Interviewer: The target is a DUF4440 domain-containing protein from Pseudomonas cremoricolorata: MDTDIKRQLLNLERELLQPQTRRDPRKLDQLLADTFIEFTASGSTCNKPQAINALHSETPNERILENFHLQVLTPDVAVATYRCVQRDEHGAMVTSLRSSVWRLGVVGWQMVFHQGTRVDR

The starting minibinder is: MSESSSEEELRELEQQIRHLEQRLELLRRAERRLEAGGAADGDRAQLENVRFAIRLVRPLMRLIRRQRRELRARIAAQ

Folding the sequences together gives this model.
């Protein structure tokens, strides 16, 4: 199987942006490592159970992924960056820069870290 | 033009870098407080979480700072 790590992780990042995945604890359990940590835009830190609970209550929203970039640090660790565009609760367009750390384990690639920074347009 | 797009990208990267620098500072302050507070079980688990987060932020900061450096060089060469 000739699979590019960049293509694999781009597909996983796109999957995590889909509302149906974000509301599905089973898919989130497969995609997030048990050691997962997220820096929220509000300045707090969330672990895997907290992130899954927050996503369960989230209002569905379309998110567009742009400018995906991947750096492989080791054969089993990669860093992804991308630009995300979505609408806020008032309908205004919001842009954020996102970064993630992925690790390849026995069950496949899982995200171990995520952060987003809201940026001005 | 690509120059305008590159300048917008640079401003966005600088906002991300500043945000991550602020988060890293908060984590290091939390680390120092938890180290000073002793070895209570709850404090030890929280200290380990803070240290883990710091270890994950550093390679991200290196990558994003490299992206900024490369983008600045591209803009300067135009």

All structures and all effects on binding here are computed, not measured.

The first trial makes binder substitutions Q15N, R23N, L56E and R66E. On the target, Q15 touches V119 and D120, R23 touches F39, T40 and G43 through T45, L56 meets F113, and R66 meets Q71. Is this likely to hurt the interaction?

Designer: Yes, it likely hurts badly. No reliable complex emerges, and the blame cannot be divided among the substitutions.

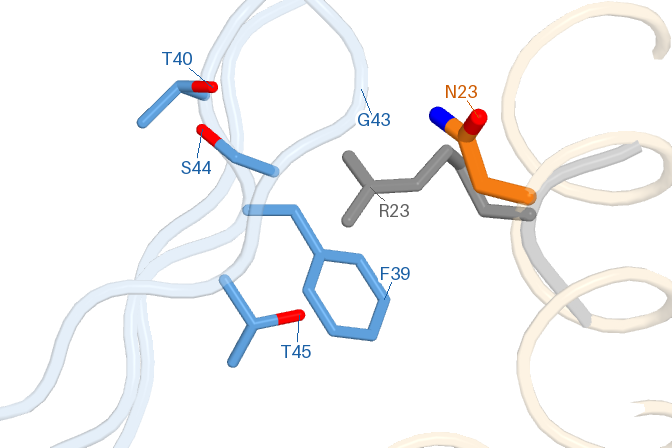
R23N is overlaid on the reference pose, with the old side chain gray, the new one orange, and target F39, T40 and G43 through T45 blue. In every panel, a dashed line is a polar contact in that particular model; the text follows the consensus of the predictions, so the two can differ.

Interviewer: Next, R23S comes with L13W, where leucine grazes target L97. What is the predicted effect?

Designer: Negative. W13 reaches target H69, while S23 keeps target F39 and hydrogen-bonds to Q115. The binder shifts and sheds other contacts, perhaps because arginine's hydrogen bonds held it in place.

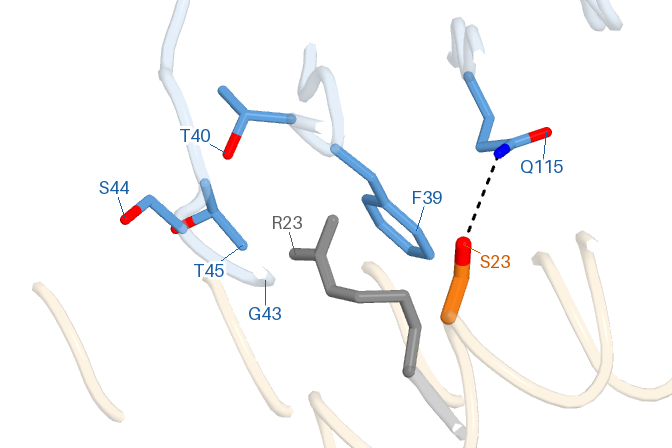
R23S is shown with target F39, T45 and Q115.

Interviewer: E12 forms a salt bridge with target R83, and Q16 touches target L97, Q115 and T117. Does a variant with E12M, Q15Y, Q16Y and R23Y bind less well than the reference, our best design so far?

Designer: Yes, far less well in the prediction, with no dependable pose. Losing several polar interactions together may explain it.

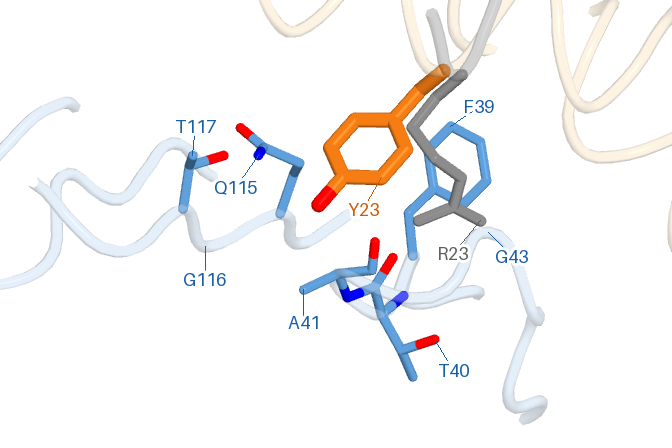
R23Y appears beside target F39, G43 and Q115.

Interviewer: L63 rests against target Q71 and V79. Which way does binding move with L13K, Q15R, Q16E and L63N?

Designer: Predicted binding drops steeply. The binder's placement is uncertain, so contacts cannot tell us why.

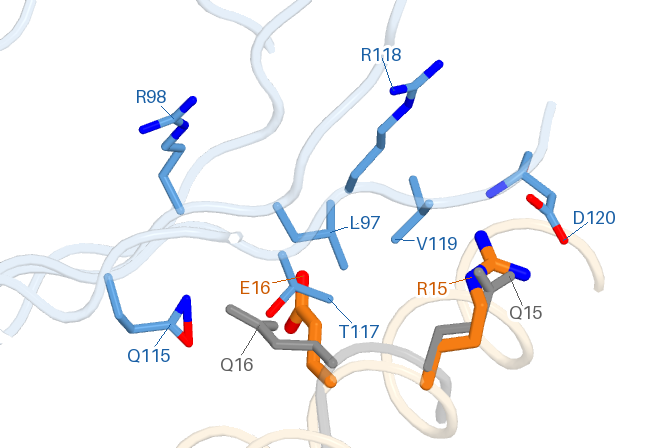
Q16E and Q15R are overlaid on the reference pose near target L97, Q115 and V119.

Interviewer: Does R23T alone, replacing the arginine that lies on target F39, gain or lose affinity?

Designer: It loses much of its predicted affinity and has no convincing pose. Threonine is probably too short to reproduce arginine's hydrogen bonds to target T45 and the backbone of T40, G43 and S44.

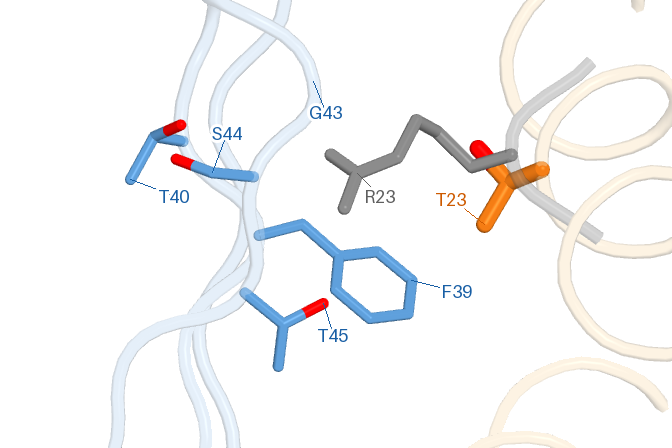
R23T is overlaid on the reference pose near target T40, G43 and S44.

Interviewer: F52 lies against target T35. Is F52K with R23V likely to hurt?

Designer: Yes, probably severely, and no clear complex forms. Valine's side chain cannot hydrogen-bond, which may suffice to explain it.

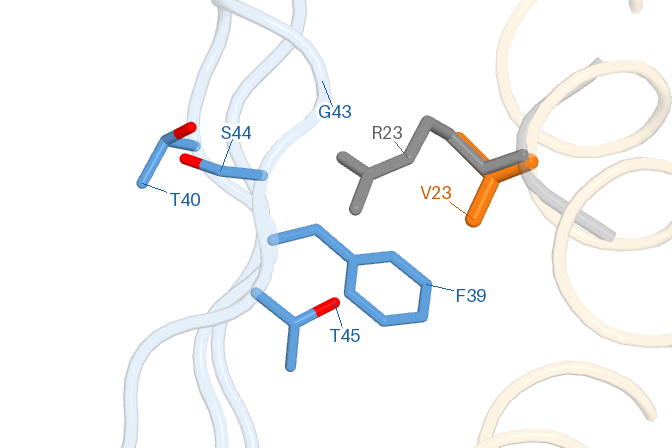
R23V is overlaid on the reference pose near target F39 and T45.

Interviewer: Q16M and R23H replace hydrogen-bond partners of target Q115 and T45, respectively. What is the effect?

Designer: Strongly negative, by prediction, without a trustworthy pose. Histidine can hydrogen-bond, but presumably lacks arginine's reach.

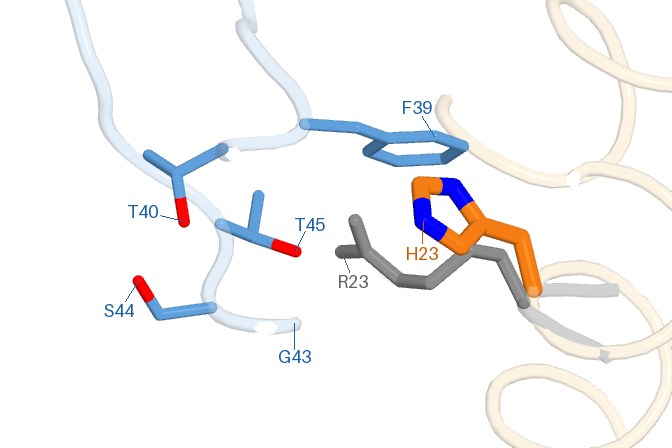
R23H is overlaid on the reference pose near target G43, S44 and T45.

Interviewer: Besides pairing with target R83, E12 lies against target L97 and V119. Does E12Y alone bind less well?

Designer: Yes, it is predicted to bind far less well, with no settled placement. The lost charge or the added bulk could be responsible.

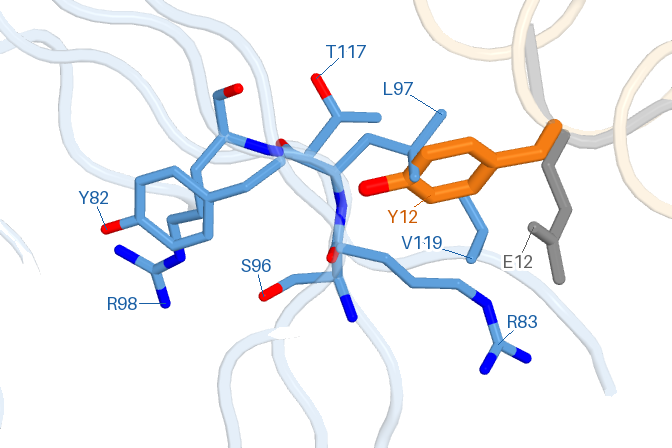
E12Y is overlaid on the reference pose near target R83, L97 and V119.

Interviewer: N49 only brushes target I37. Which direction does N49Q take binding?

Designer: Upward: predicted binding improves, and this becomes the reference. Q49 also just brushes target I37, so the contacts do not explain the gain.

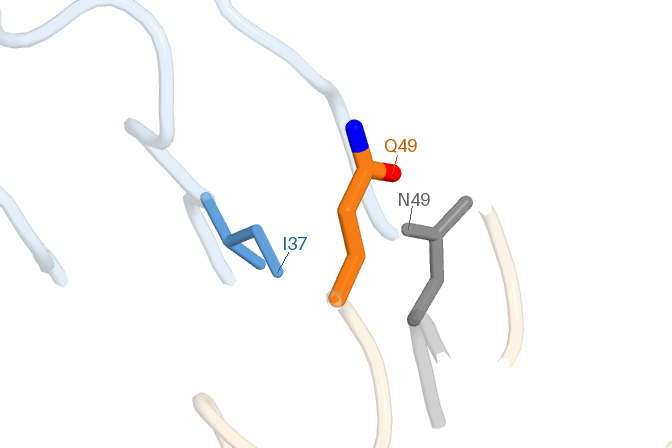
N49Q is shown beside target I37.

Interviewer: Now take R23K, V57A, L60R and Q67K. V57 touches target F39 and F113, L60 touches target V79, S99 and F113, and Q67 hydrogen-bonds to target T81. Is affinity gained or lost?

Designer: Predicted affinity falls sharply, leaving no credible pose. Keeping a positive charge at binder position 23 does not save this combination, which may also spoil the second helix's nonpolar packing.

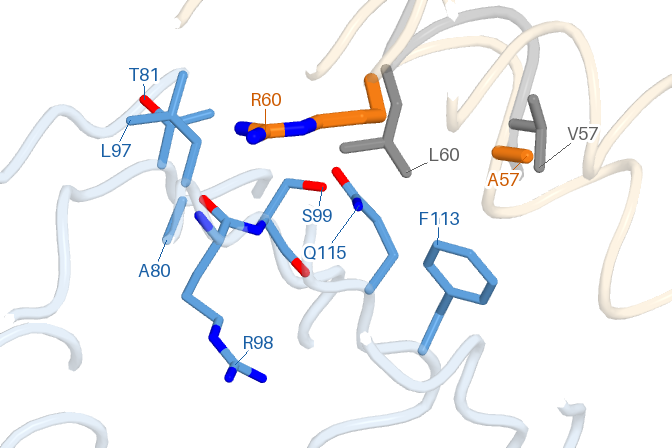
L60R and V57A are overlaid on the reference pose near target S99 and F113.

Interviewer: In this reference, E9 skims target N67 and F52 sits on target V112. Are E9D and F52M likely to hurt?

Designer: No, they should help, and both enter the reference. D9 forms a salt bridge with target R121, and the flexible M52 settles against target I37. Either could supply the gain.

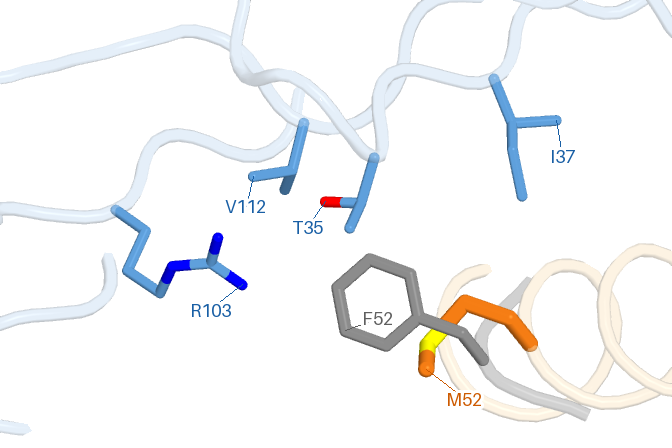
F52M is shown with target T35, I37 and V112.

Interviewer: Next come E8R, E48A, A53L and P59A. E8 now pairs with target R121, E48 has no steady partner, A53 touches target I37, and P59 grazes target L73. What is the predicted effect?

Designer: Positive, and all are carried forward. L53 spans target I37, F39 and F113, plausibly filling that hydrophobic patch better than alanine. R8 lies against target R83 despite their like charges, and binder R11 gains a hydrogen bond to the backbone of target D120. Neither new alanine makes steady contact, though removing proline may stabilize the helix. No one substitution can take the credit.

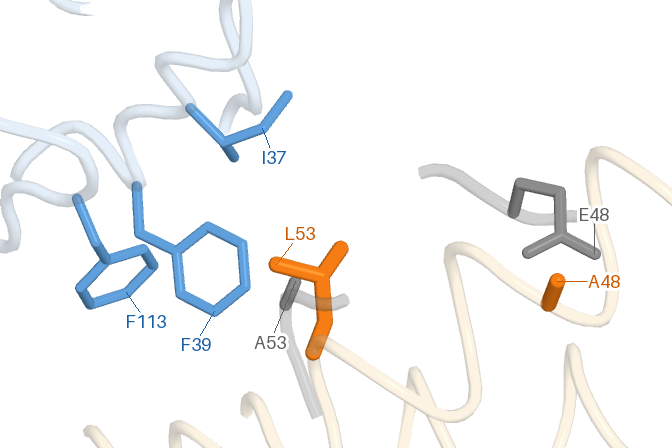
A53L and E48A are shown with target I37, F39 and F113.

Interviewer: L56 contacts target F113, and V57 contacts target F39. Does L56H with V57I bind less well?

Designer: No, about as well in the prediction, so the reference stays. H56 adds target V101 and I57 adds target F113, but lost hydrogen bonds to target S99 and T45 may offset that packing.

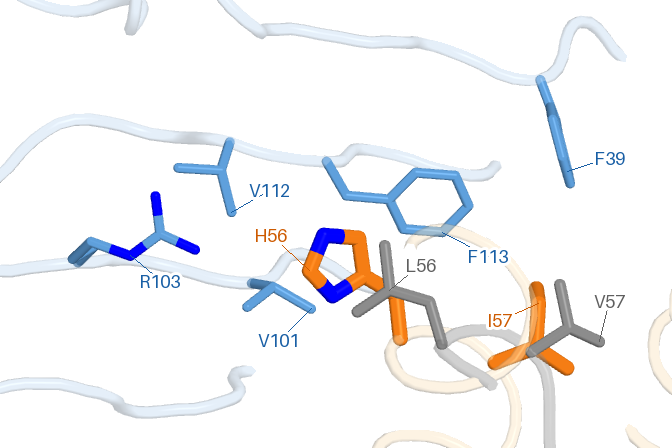
L56H and V57I are shown with target F39, V101 and F113.

Interviewer: L13 still grazes target L97, and R23 still grips the target backbone. Which way does L13F with R23S move binding?

Designer: Downward, by prediction. F13 hardly reaches target L97, and S23 keeps only target F39, again suggesting that arginine's hydrogen bonds matter.

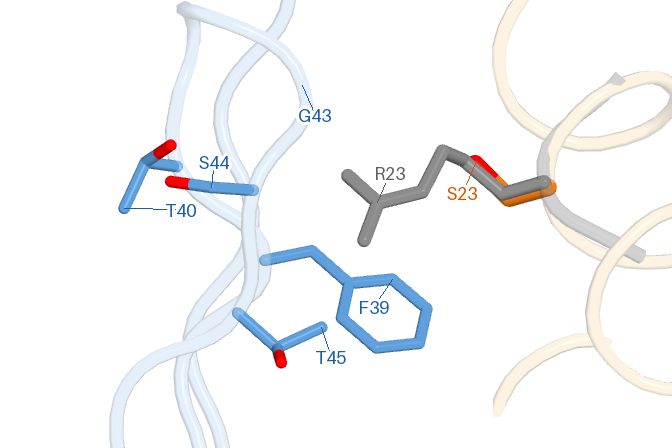
R23S appears with target F39, G43 and T45.

Interviewer: Consider E12D, Q16F, L27F and L63V, whose original residues touch target R83, Q115, F39 and V79, respectively. Is affinity gained or lost?

Designer: Much of the predicted affinity is lost. Packing largely survives, but D12 misses the salt bridge, probably being too short, and F16 cannot hydrogen-bond to target S99 or Q115. Binder H19 also loses its hydrogen bond to target T117. Packing seems a poor replacement for these polar links.

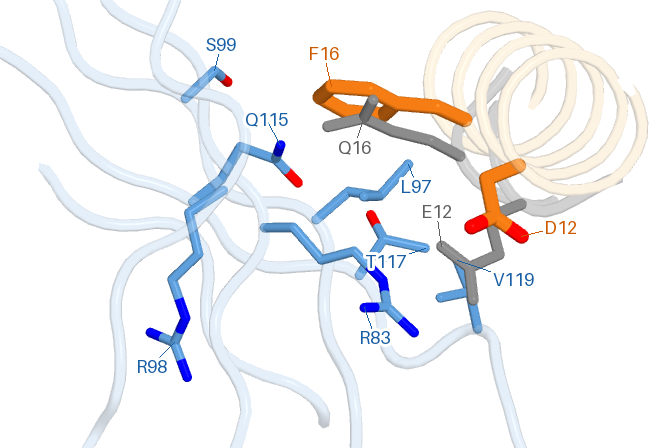
Q16F and E12D are shown with target R83, S99 and Q115.

Interviewer: R8 sits beside target R83, and L13 at the edge of target L97. Are R8Y and L13W likely to hurt?

Designer: Yes, likely a great deal. Y8 lies on target R121 and W13 on target L97, but binder R11 loses hold of target D120 and R121. Tyrosine may displace it, though the substitutions are not separated.

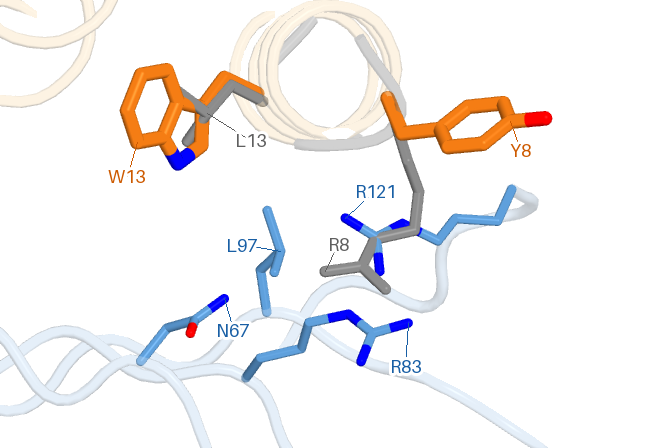
R8Y and L13W are shown with target R83, L97 and R121.

Interviewer: What is the effect of Q16H, R23Q, L60Y and Q67K? Q16 and L60 both meet target S99, R23 holds the strand around target G43, and Q67 meets target T81.

Designer: Strongly negative in the prediction, with no reliable arrangement. Disrupted hydrogen bonds on both helices are a plausible cause.

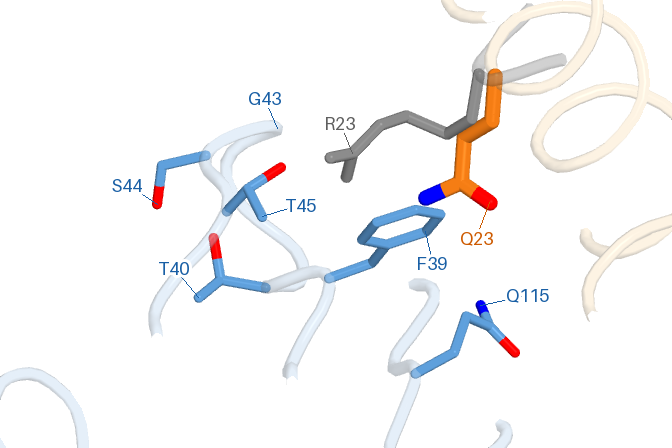
R23Q is overlaid on the reference pose near target F39, G43 and T45.

Interviewer: E12I replaces the partner of target R83, and L53N the leucine covering target I37, F39 and F113. Does this bind less well?

Designer: Yes, predicted binding is far weaker and the pose unresolved. It puts a nonpolar residue at a charged site and a polar one at a hydrophobic site, and either could be costly.

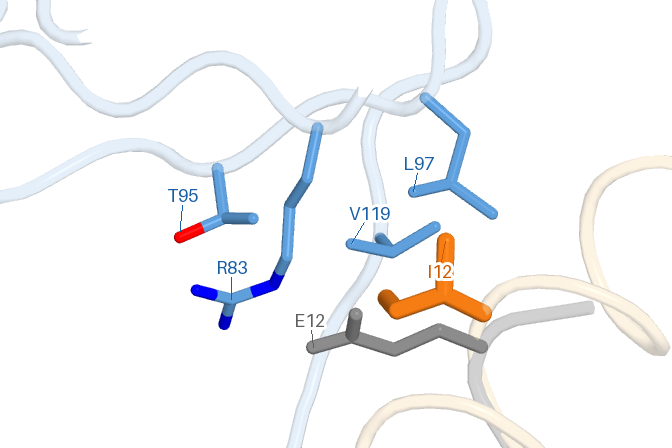
E12I is overlaid on the reference pose near target R83, L97 and V119.

Interviewer: Which design is best overall?

Designer: The one carrying E8R, E9D, E48A, N49Q, F52M, A53L and P59A. It has a confidently modelled interface and is predicted to bind far better than the start: MSESSSERDLRELEQQIRHLEQRLELLRRAERRLEAGGAADGDRAQLAQVRMLIRLVRALMRLIRRQRRELRARIAAQ

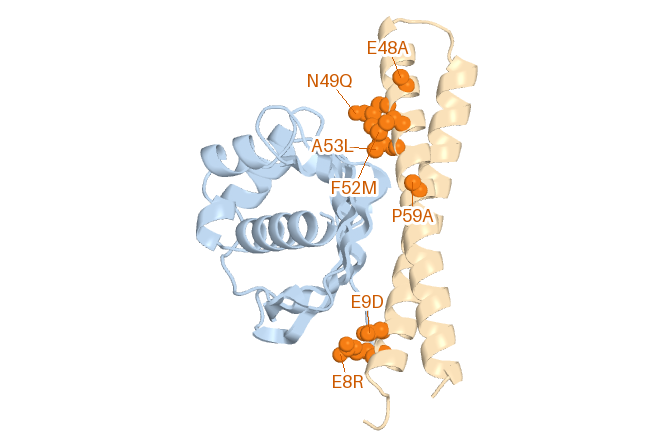
The final complex shows the target in pale blue, the binder in pale orange, and side chains that differ from the start as orange spheres.

Interviewer: What does this target want from a binder?

Designer: On the first helix, the predictions favor long polar side chains: arginine at 23 to hydrogen-bond with the target backbone around G43, and glutamate at 12 to pair with target R83. Every variant replacing either fares worse, including a lone substitution at each. Glutamine at 16, reaching target S99 and Q115, also looks worth keeping, though it is only changed in combinations.

On the second helix, they favor hydrophobic side chains against target I37, F39 and F113, as with binder L53 and V57, while binder positions 56 and 57 tolerate some variation. Glutamine at 49 is preferred to asparagine for no evident reason. The predictions disfavor trading the first helix's polar contacts for aromatic bulk and, less certainly, putting charges at 56 or 60 or asparagine at 53 or 63.